Side-chain swaps in a minibinder against a DUF6664 protein

The target is a bacterial DUF6664 domain-containing protein.

Target sequence: MNSLEKTDFYDLVERIKDSFMEIDSEIMVDLKKQDEEYADMCQELGEMESRYPFILEVTEGSGAISLTAKEHEIVRQYMSRMFEKETIERCQIYFRGHTDGYAYLKEIGVV

Starting binder sequence: MISYRTQRKILRLASEVADAIENGKGDDPHLQKQVEIMVKKYSPEEIEAFLRLIIHQLRYRRQ

Every structure and effect described here is computed by structure prediction, not measured.

The first step is I37→K in the binder's second helix, where the isoleucine rests against target L56. The swap is predicted to weaken binding, so the starting design remains the parent, the best design so far and the basis for the next step. The lysine forms a salt bridge with target E57, but this apparently does not repay the lost hydrophobic contact. Binder K9 also loses its hydrogen bond to the backbone of target T59.

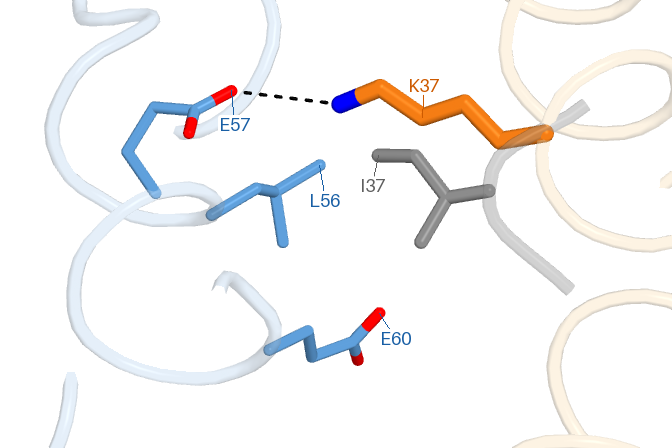
Binder I37→K, with the old side chain in gray, the new one in orange, and target L56, E57 and E60 in blue. The close-ups each come from a single predicted structure, whose polar contacts are dashed; the description keeps to bonds found in a majority of the models.

The next step pairs Y4→F with K33→R. Binder Y4 has no stable partner, while binder K33 lies against target L56 and forms a salt bridge with E57. Predicted affinity is essentially unchanged, and the parent stays. F4 likewise finds no lasting contact, and R33 only grazes L56, which suggests that the salt bridge at this position is dispensable.

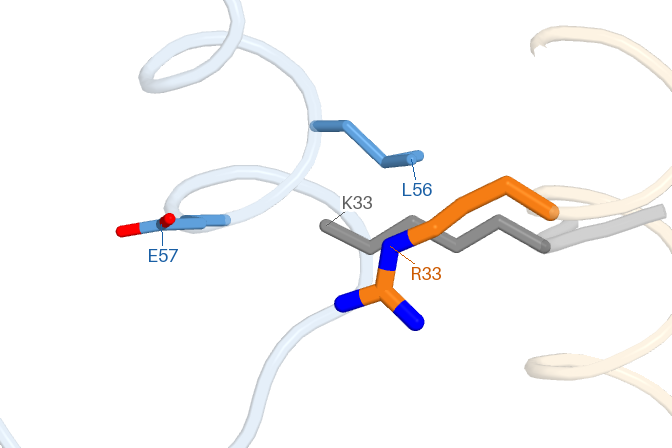
Binder K33→R beside target L56 and E57.

Y4→F is then combined with Y60→L in the third helix, where the tyrosine covers target E26, V29 and D30 and hydrogen bonds to D30. Predicted affinity is far lower, and the binder can no longer be placed reliably on the target. Since Y4→F is tolerated in the previous pairing, suspicion falls on the leucine, which has neither the broad ring nor the hydroxyl of tyrosine.

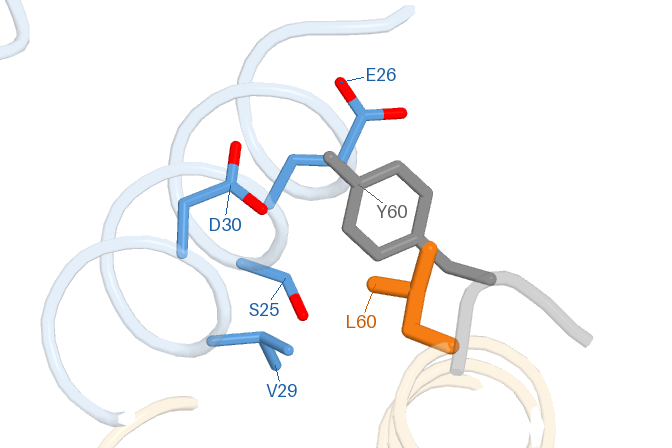
Binder Y60→L with target S25, E26, V29 and D30.

In the following step, K33→R accompanies L11→V. Binder L11, in the first helix, sits against target D24, S25 and M28, and binder K33 meets L56 and E57. Predicted affinity increases, and both swaps pass into the new parent. V11 keeps the leucine's partners and adds target M21, R33 preserves the lysine's contacts, and binder Q57 settles against target S25. A shorter side chain at position 11 may let the helices seat more closely, although the valine is never tested alone.

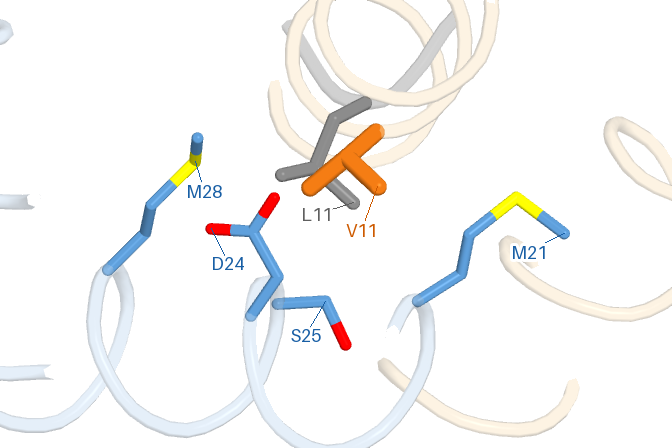
Binder L11→V among target M21, D24, S25 and M28.

Y4→F, R12→A and R61→Y are made together. In this parent, binder Y4 touches target F20, R12 pairs with E60 and leans on M82, and R61 contacts V29. The variant is expected to be a weaker binder and is set aside. F4 has no steady partner and A12 merely brushes target M28, while Y61 keeps V29 and gains packing and a backbone hydrogen bond with target K33. Losing the arginine's reach and charge at position 12 is a plausible cause, though the effects cannot be separated.

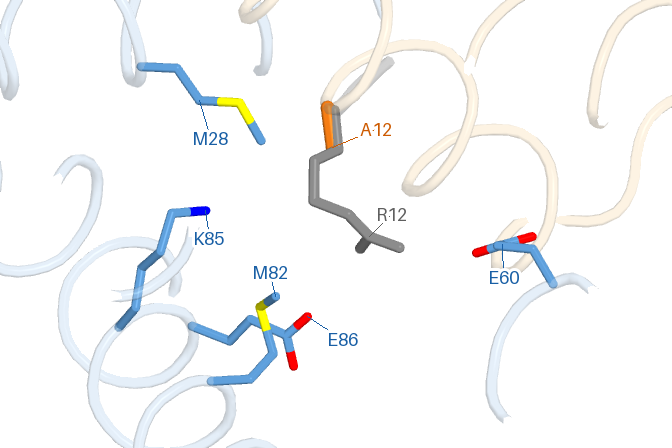
Binder R12→A with target M28, E60, M82, K85 and E86.

Another step combines I2→Y, R33→A and H56→D. Binder I2 skims target M21, R33 engages L56 and E57, and H56 lies against E22 and E26, hydrogen bonding to the latter. Predicted affinity decreases. Y2 makes fuller contact with M21, but A33 scarcely reaches L56, and D56 puts a carboxylate near target E22. Repulsion from this acidic stretch probably contributes, perhaps along with the contacts lost at position 33.

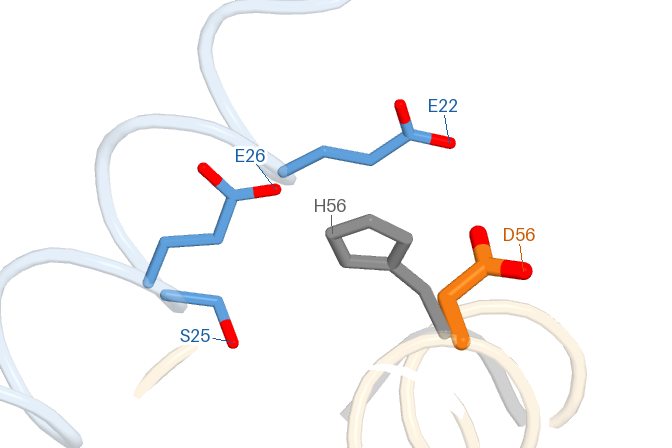
Binder H56→D facing target E22, S25 and E26.

R8→E and L53→K come next. Binder R8 forms salt bridges with target D24 and E89, and L53 rests on M21 and E22. The pair is predicted to weaken binding greatly, leaving no dependable bound arrangement. Either swap could be responsible: one turns an attraction to acidic residues into a likely repulsion, and the other brings a charge against a nonpolar methionine.

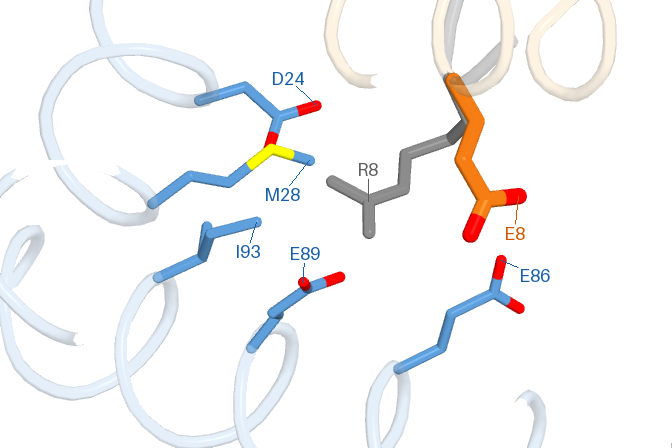
Binder R8→E, laid onto the parent's pose, with target D24, M28, E86, E89 and I93.

Q7→Y alone replaces a first-helix glutamine that contacts target M21. Predicted affinity is lower than the parent's. The tyrosine retains M21, reaches target F20 and hydrogen bonds to D24, so the contacts do not explain the decline. A residue can touch more of the target without improving the design.

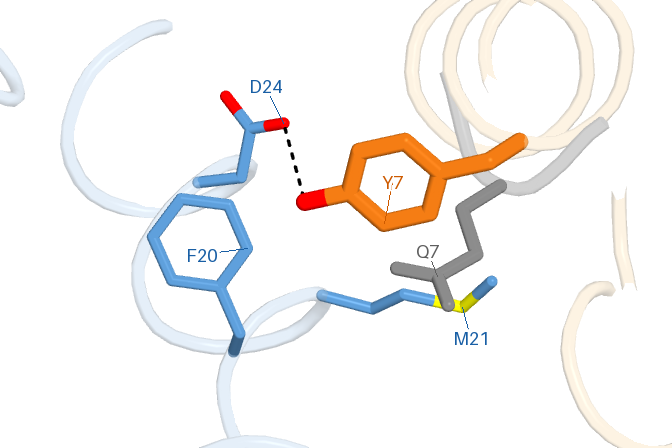
Binder Q7→Y near target F20, M21 and D24.

The adjacent swaps R52→A and L53→V shorten side chains in the third helix, where binder R52 only just reaches target M21 and L53 lies against M21 and E22. Predicted affinity decreases sharply, and the binder's placement becomes uncertain. Given how little R52 touches in this parent, the likelier cause is that valine cannot fill the leucine's space, but neither swap is isolated.

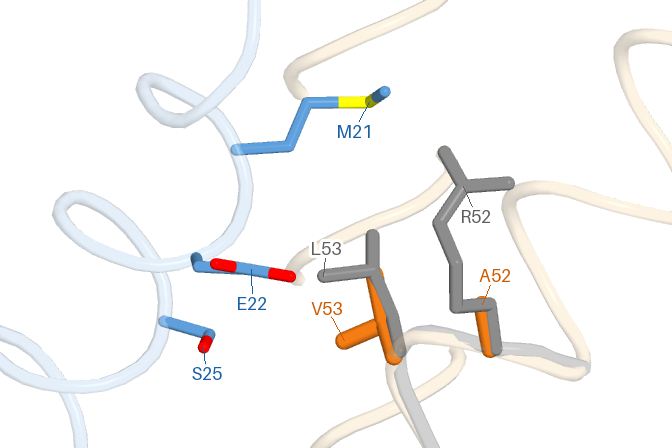
Binder L53→V and R52→A, superposed on the parent's pose, with target M21, E22 and S25.

D19→F is tried with Y60→N. Binder D19 forms a salt bridge with target K32, and Y60 still spans E26, V29 and D30. This variant is expected to be a much weaker binder. F19 lies against target K32 and K33 with no charge to offer them, and N60 retains only a glancing contact with E26. New contacts from binder S15 and E22 do not make up the difference. Together with the earlier leucine variant, this suggests a need for the tyrosine at position 60, although the lost salt bridge may also matter.

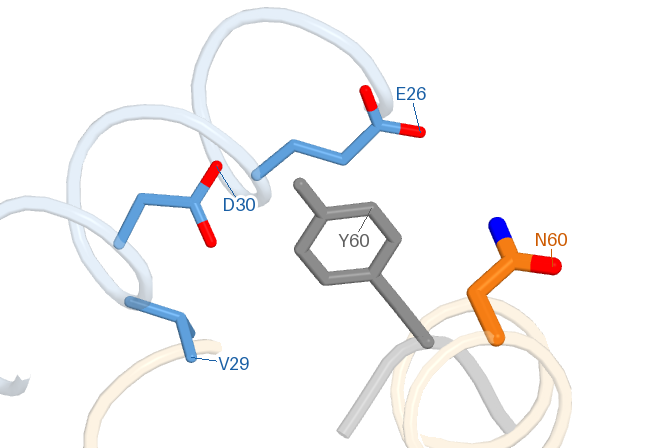
Binder Y60→N opposite target E26, V29 and D30.

The next step brings together Q34→K, V39→L and Y42→R. Binder Q34 touches target L56, V39 has no regular partner, and the loop residue Y42 grazes E60. Predicted affinity stays about level, and none of the swaps is kept. K34 holds L56 and adds a salt bridge to target E49, while L39 and R42 make no persistent contact. Binder H30 loses its hydrogen bond to E49, so one polar interaction may simply replace another.

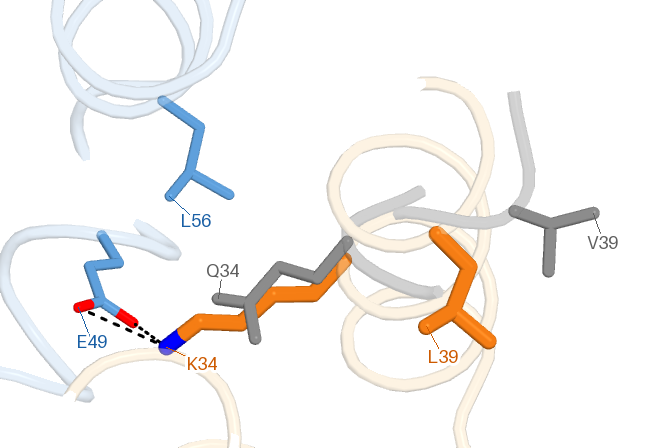
Binder Q34→K and V39→L with target E49 and L56.

H56→F changes only the histidine that lies against target E22 and E26 and hydrogen bonds to E26. The swap is predicted to strengthen binding greatly, and the variant becomes the parent. F56 gives up the hydrogen bond but spreads across target E22, S25 and E26. Elsewhere, binder Q7 and R8 gain contact with target F20, while V11 leaves M28. The larger, nonpolar ring probably fits well over the aliphatic parts of the glutamates, so even an acidic surface can offer hydrophobic packing.

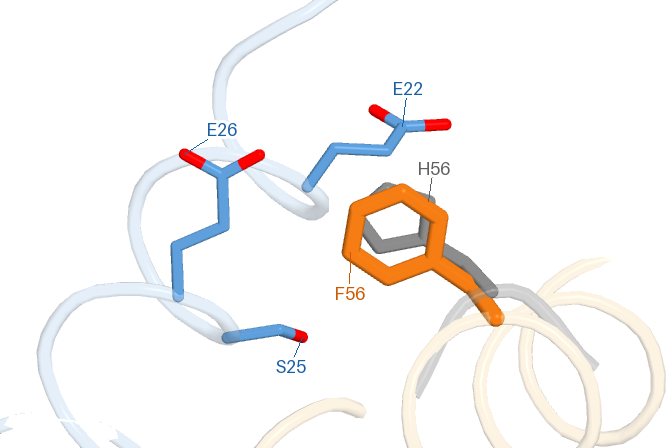
Binder H56→F against target E22, S25 and E26.

From this parent, L53→E and Q57→D alter a leucine that touches target M21 and a glutamine that hydrogen bonds to S25. Predicted affinity is much lower, with no well-defined complex to inspect. Both new carboxylates would face a target helix bearing E22, D24 and E26, so repulsion probably compounds the loss of the original contacts.

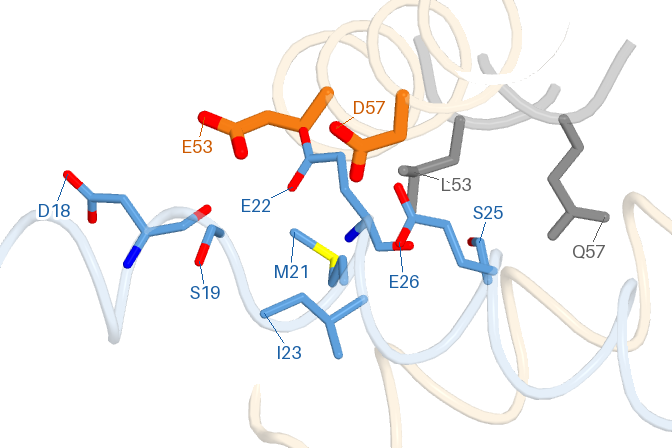
Binder Q57→D and L53→E, laid onto the parent's pose, with target residues including M21, E22, S25 and E26.

H30→K, I37→Y and M38→A all fall in the second helix. Binder H30 contacts target E49 and L56, I37 contacts L56 and E60, and M38 has no consistent partner. Predicted affinity is higher, and all three swaps are carried forward. K30 forms a salt bridge with E49 and lies along target S50 and L56. Y37 covers target L56, E57, E60 and G61 and hydrogen bonds to E57, as binder R33 lets go of L56 and E57. A38 stays out of contact. The new charge pair and the broader ring are both plausible contributors, but their shares are unknown.

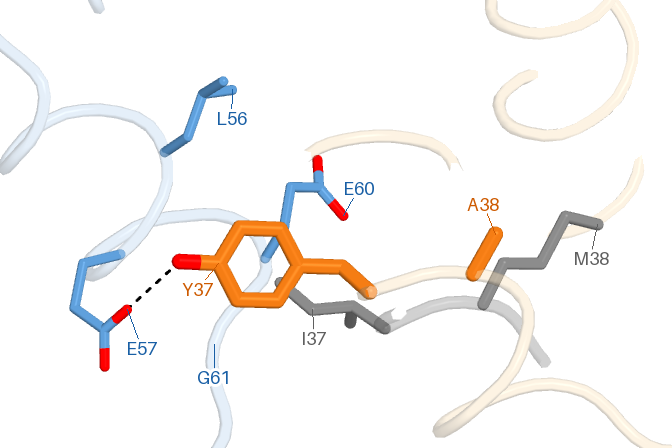
Binder I37→Y and M38→A with target L56, E57, E60 and G61.

R12→E reverses the charge of an arginine that now rests on target M82 and pairs with E86. Predicted affinity decreases. E12 touches target M28 and forms a salt bridge with K85, yet it also sits close to E86 and E89. The acidic neighbors appear to outweigh the lysine, and the earlier alanine variant is consistent with a preference for arginine here.

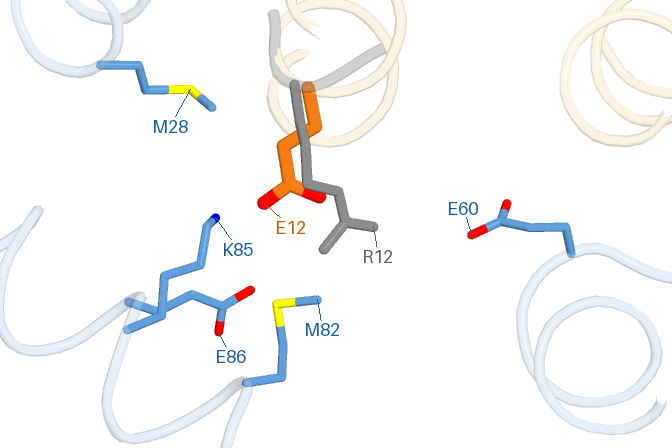
Binder R12→E among target M28, E60, M82, K85 and E86.

D19→E lengthens the binder aspartate that pairs with target K32. Predicted affinity hardly moves, so the parent keeps D19. The glutamate maintains the salt bridge and adds some packing against the lysine, which suggests that either length of acidic side chain serves.

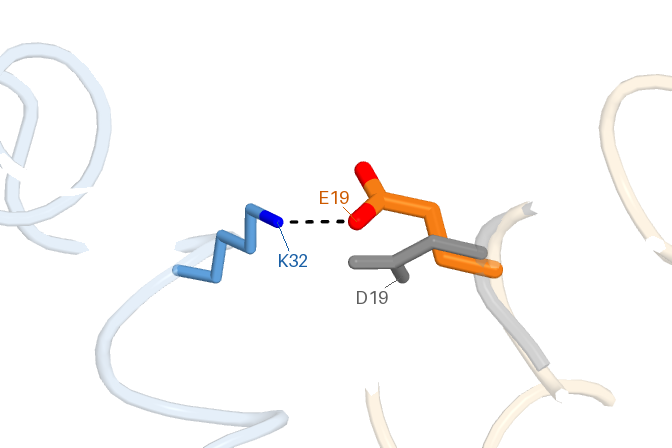
Binder D19→E beside target K32.

K30→W replaces the binder lysine that pairs with target E49 and runs along S50 and L56. The result is expected to be a weaker binder. W30 still contacts E49 and L56 but loses S50, and a hydrogen bond stands in for the salt bridge. Although binder R33 regains its pairing with target E57, a flexible cation seems to suit position 30 better than a bulky neutral ring.

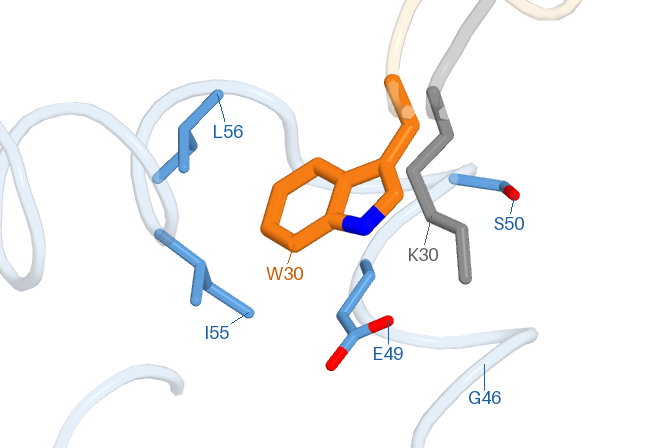
Binder K30→W with target G46, E49, S50, I55 and L56.

K9→Y and S15→P are made in the first helix, where binder K9 forms a salt bridge with target E60 and S15 lightly touches M28. Together they are predicted to weaken binding severely. Y9 meets E60 without the charge pairing, P15 touches target V29, and binder Y4, Q7 and R8 all lose target F20. Proline lacks the backbone amide hydrogen that a helix relies on and may distort this one. The lost salt bridge could add to the cost, though binder R5 takes up E60.

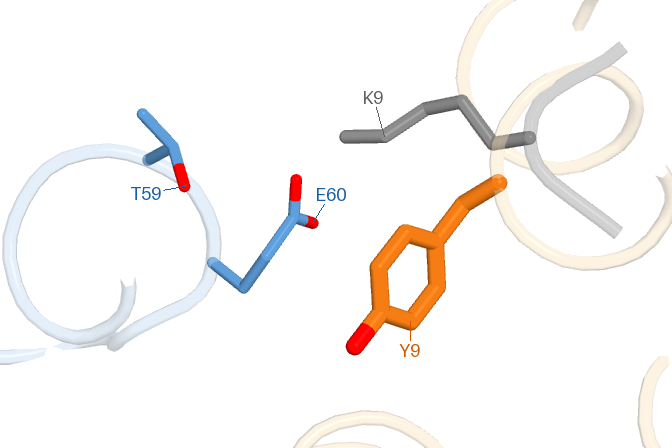
Binder K9→Y near target T59 and E60.

R8→H is paired with L53→W. Binder R8 leans on target F20 and bridges D24 and E89, while L53 contacts M21 and E22. Predicted affinity is far lower. H8 touches M21 and hydrogen bonds to D24, but the salt bridges are gone. W53 keeps the leucine's partners, while binder V11 loses target D24 and M28. Histidine probably lacks the necessary reach and charge, and the bulky tryptophan may also shift the binder's seating.

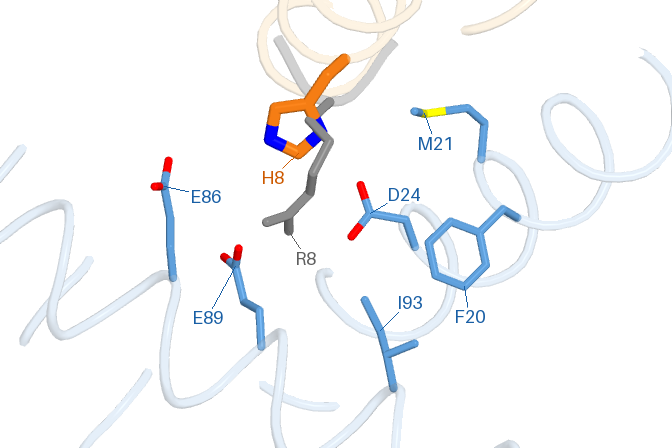
Binder R8→H with target F20, M21, D24, E86, E89 and I93.

The best design overall carries L11→V, H30→K, K33→R, I37→Y, M38→A and H56→F. Its interface is modelled with confidence, and its predicted affinity is far higher than that of the starting design.

Final binder sequence: MISYRTQRKIVRLASEVADAIENGKGDDPKLQRQVEYAVKKYSPEEIEAFLRLIIFQLRYRRQ

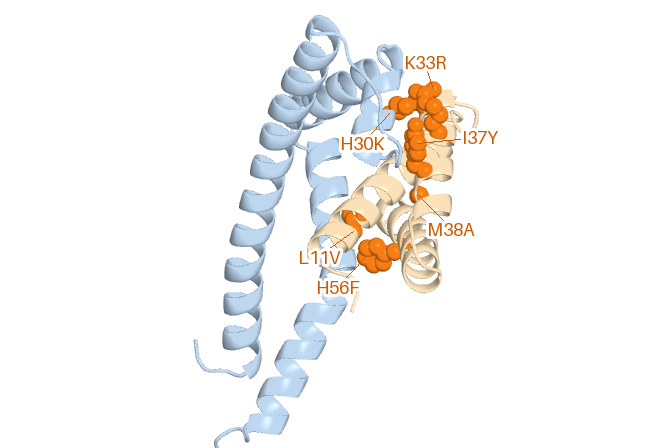
The whole final complex, with the target in pale blue, the binder in pale orange, and side chains that differ from the start as orange spheres.

Against this target, the predictions favor a binder that lays uncharged side chains along the target helix from F20 to D30. Phenylalanine at binder position 56 has the clearest support. Evidence from combined swaps also favors valine at 11, leucine at 53, a glutamine at 57 to hydrogen bond with target S25, and a tyrosine at 60 to reach D30. Around this core, long cationic side chains suit the target's acids: binder R8 with D24 and E89, K9 with E60, R12 with E86, and K30 with E49. A tyrosine at binder position 37 covers the patch around target L56, and either acidic residue at position 19 complements target K32.

The predictions disfavor variants with acids at binder positions 8, 12, 53, 56 or 57, lysine at 37, large aromatic rings at 7 or 30, or proline within the first helix. Binder L53 and Y60 are best left in place, since every variant that alters either, always alongside another swap, has much lower predicted affinity.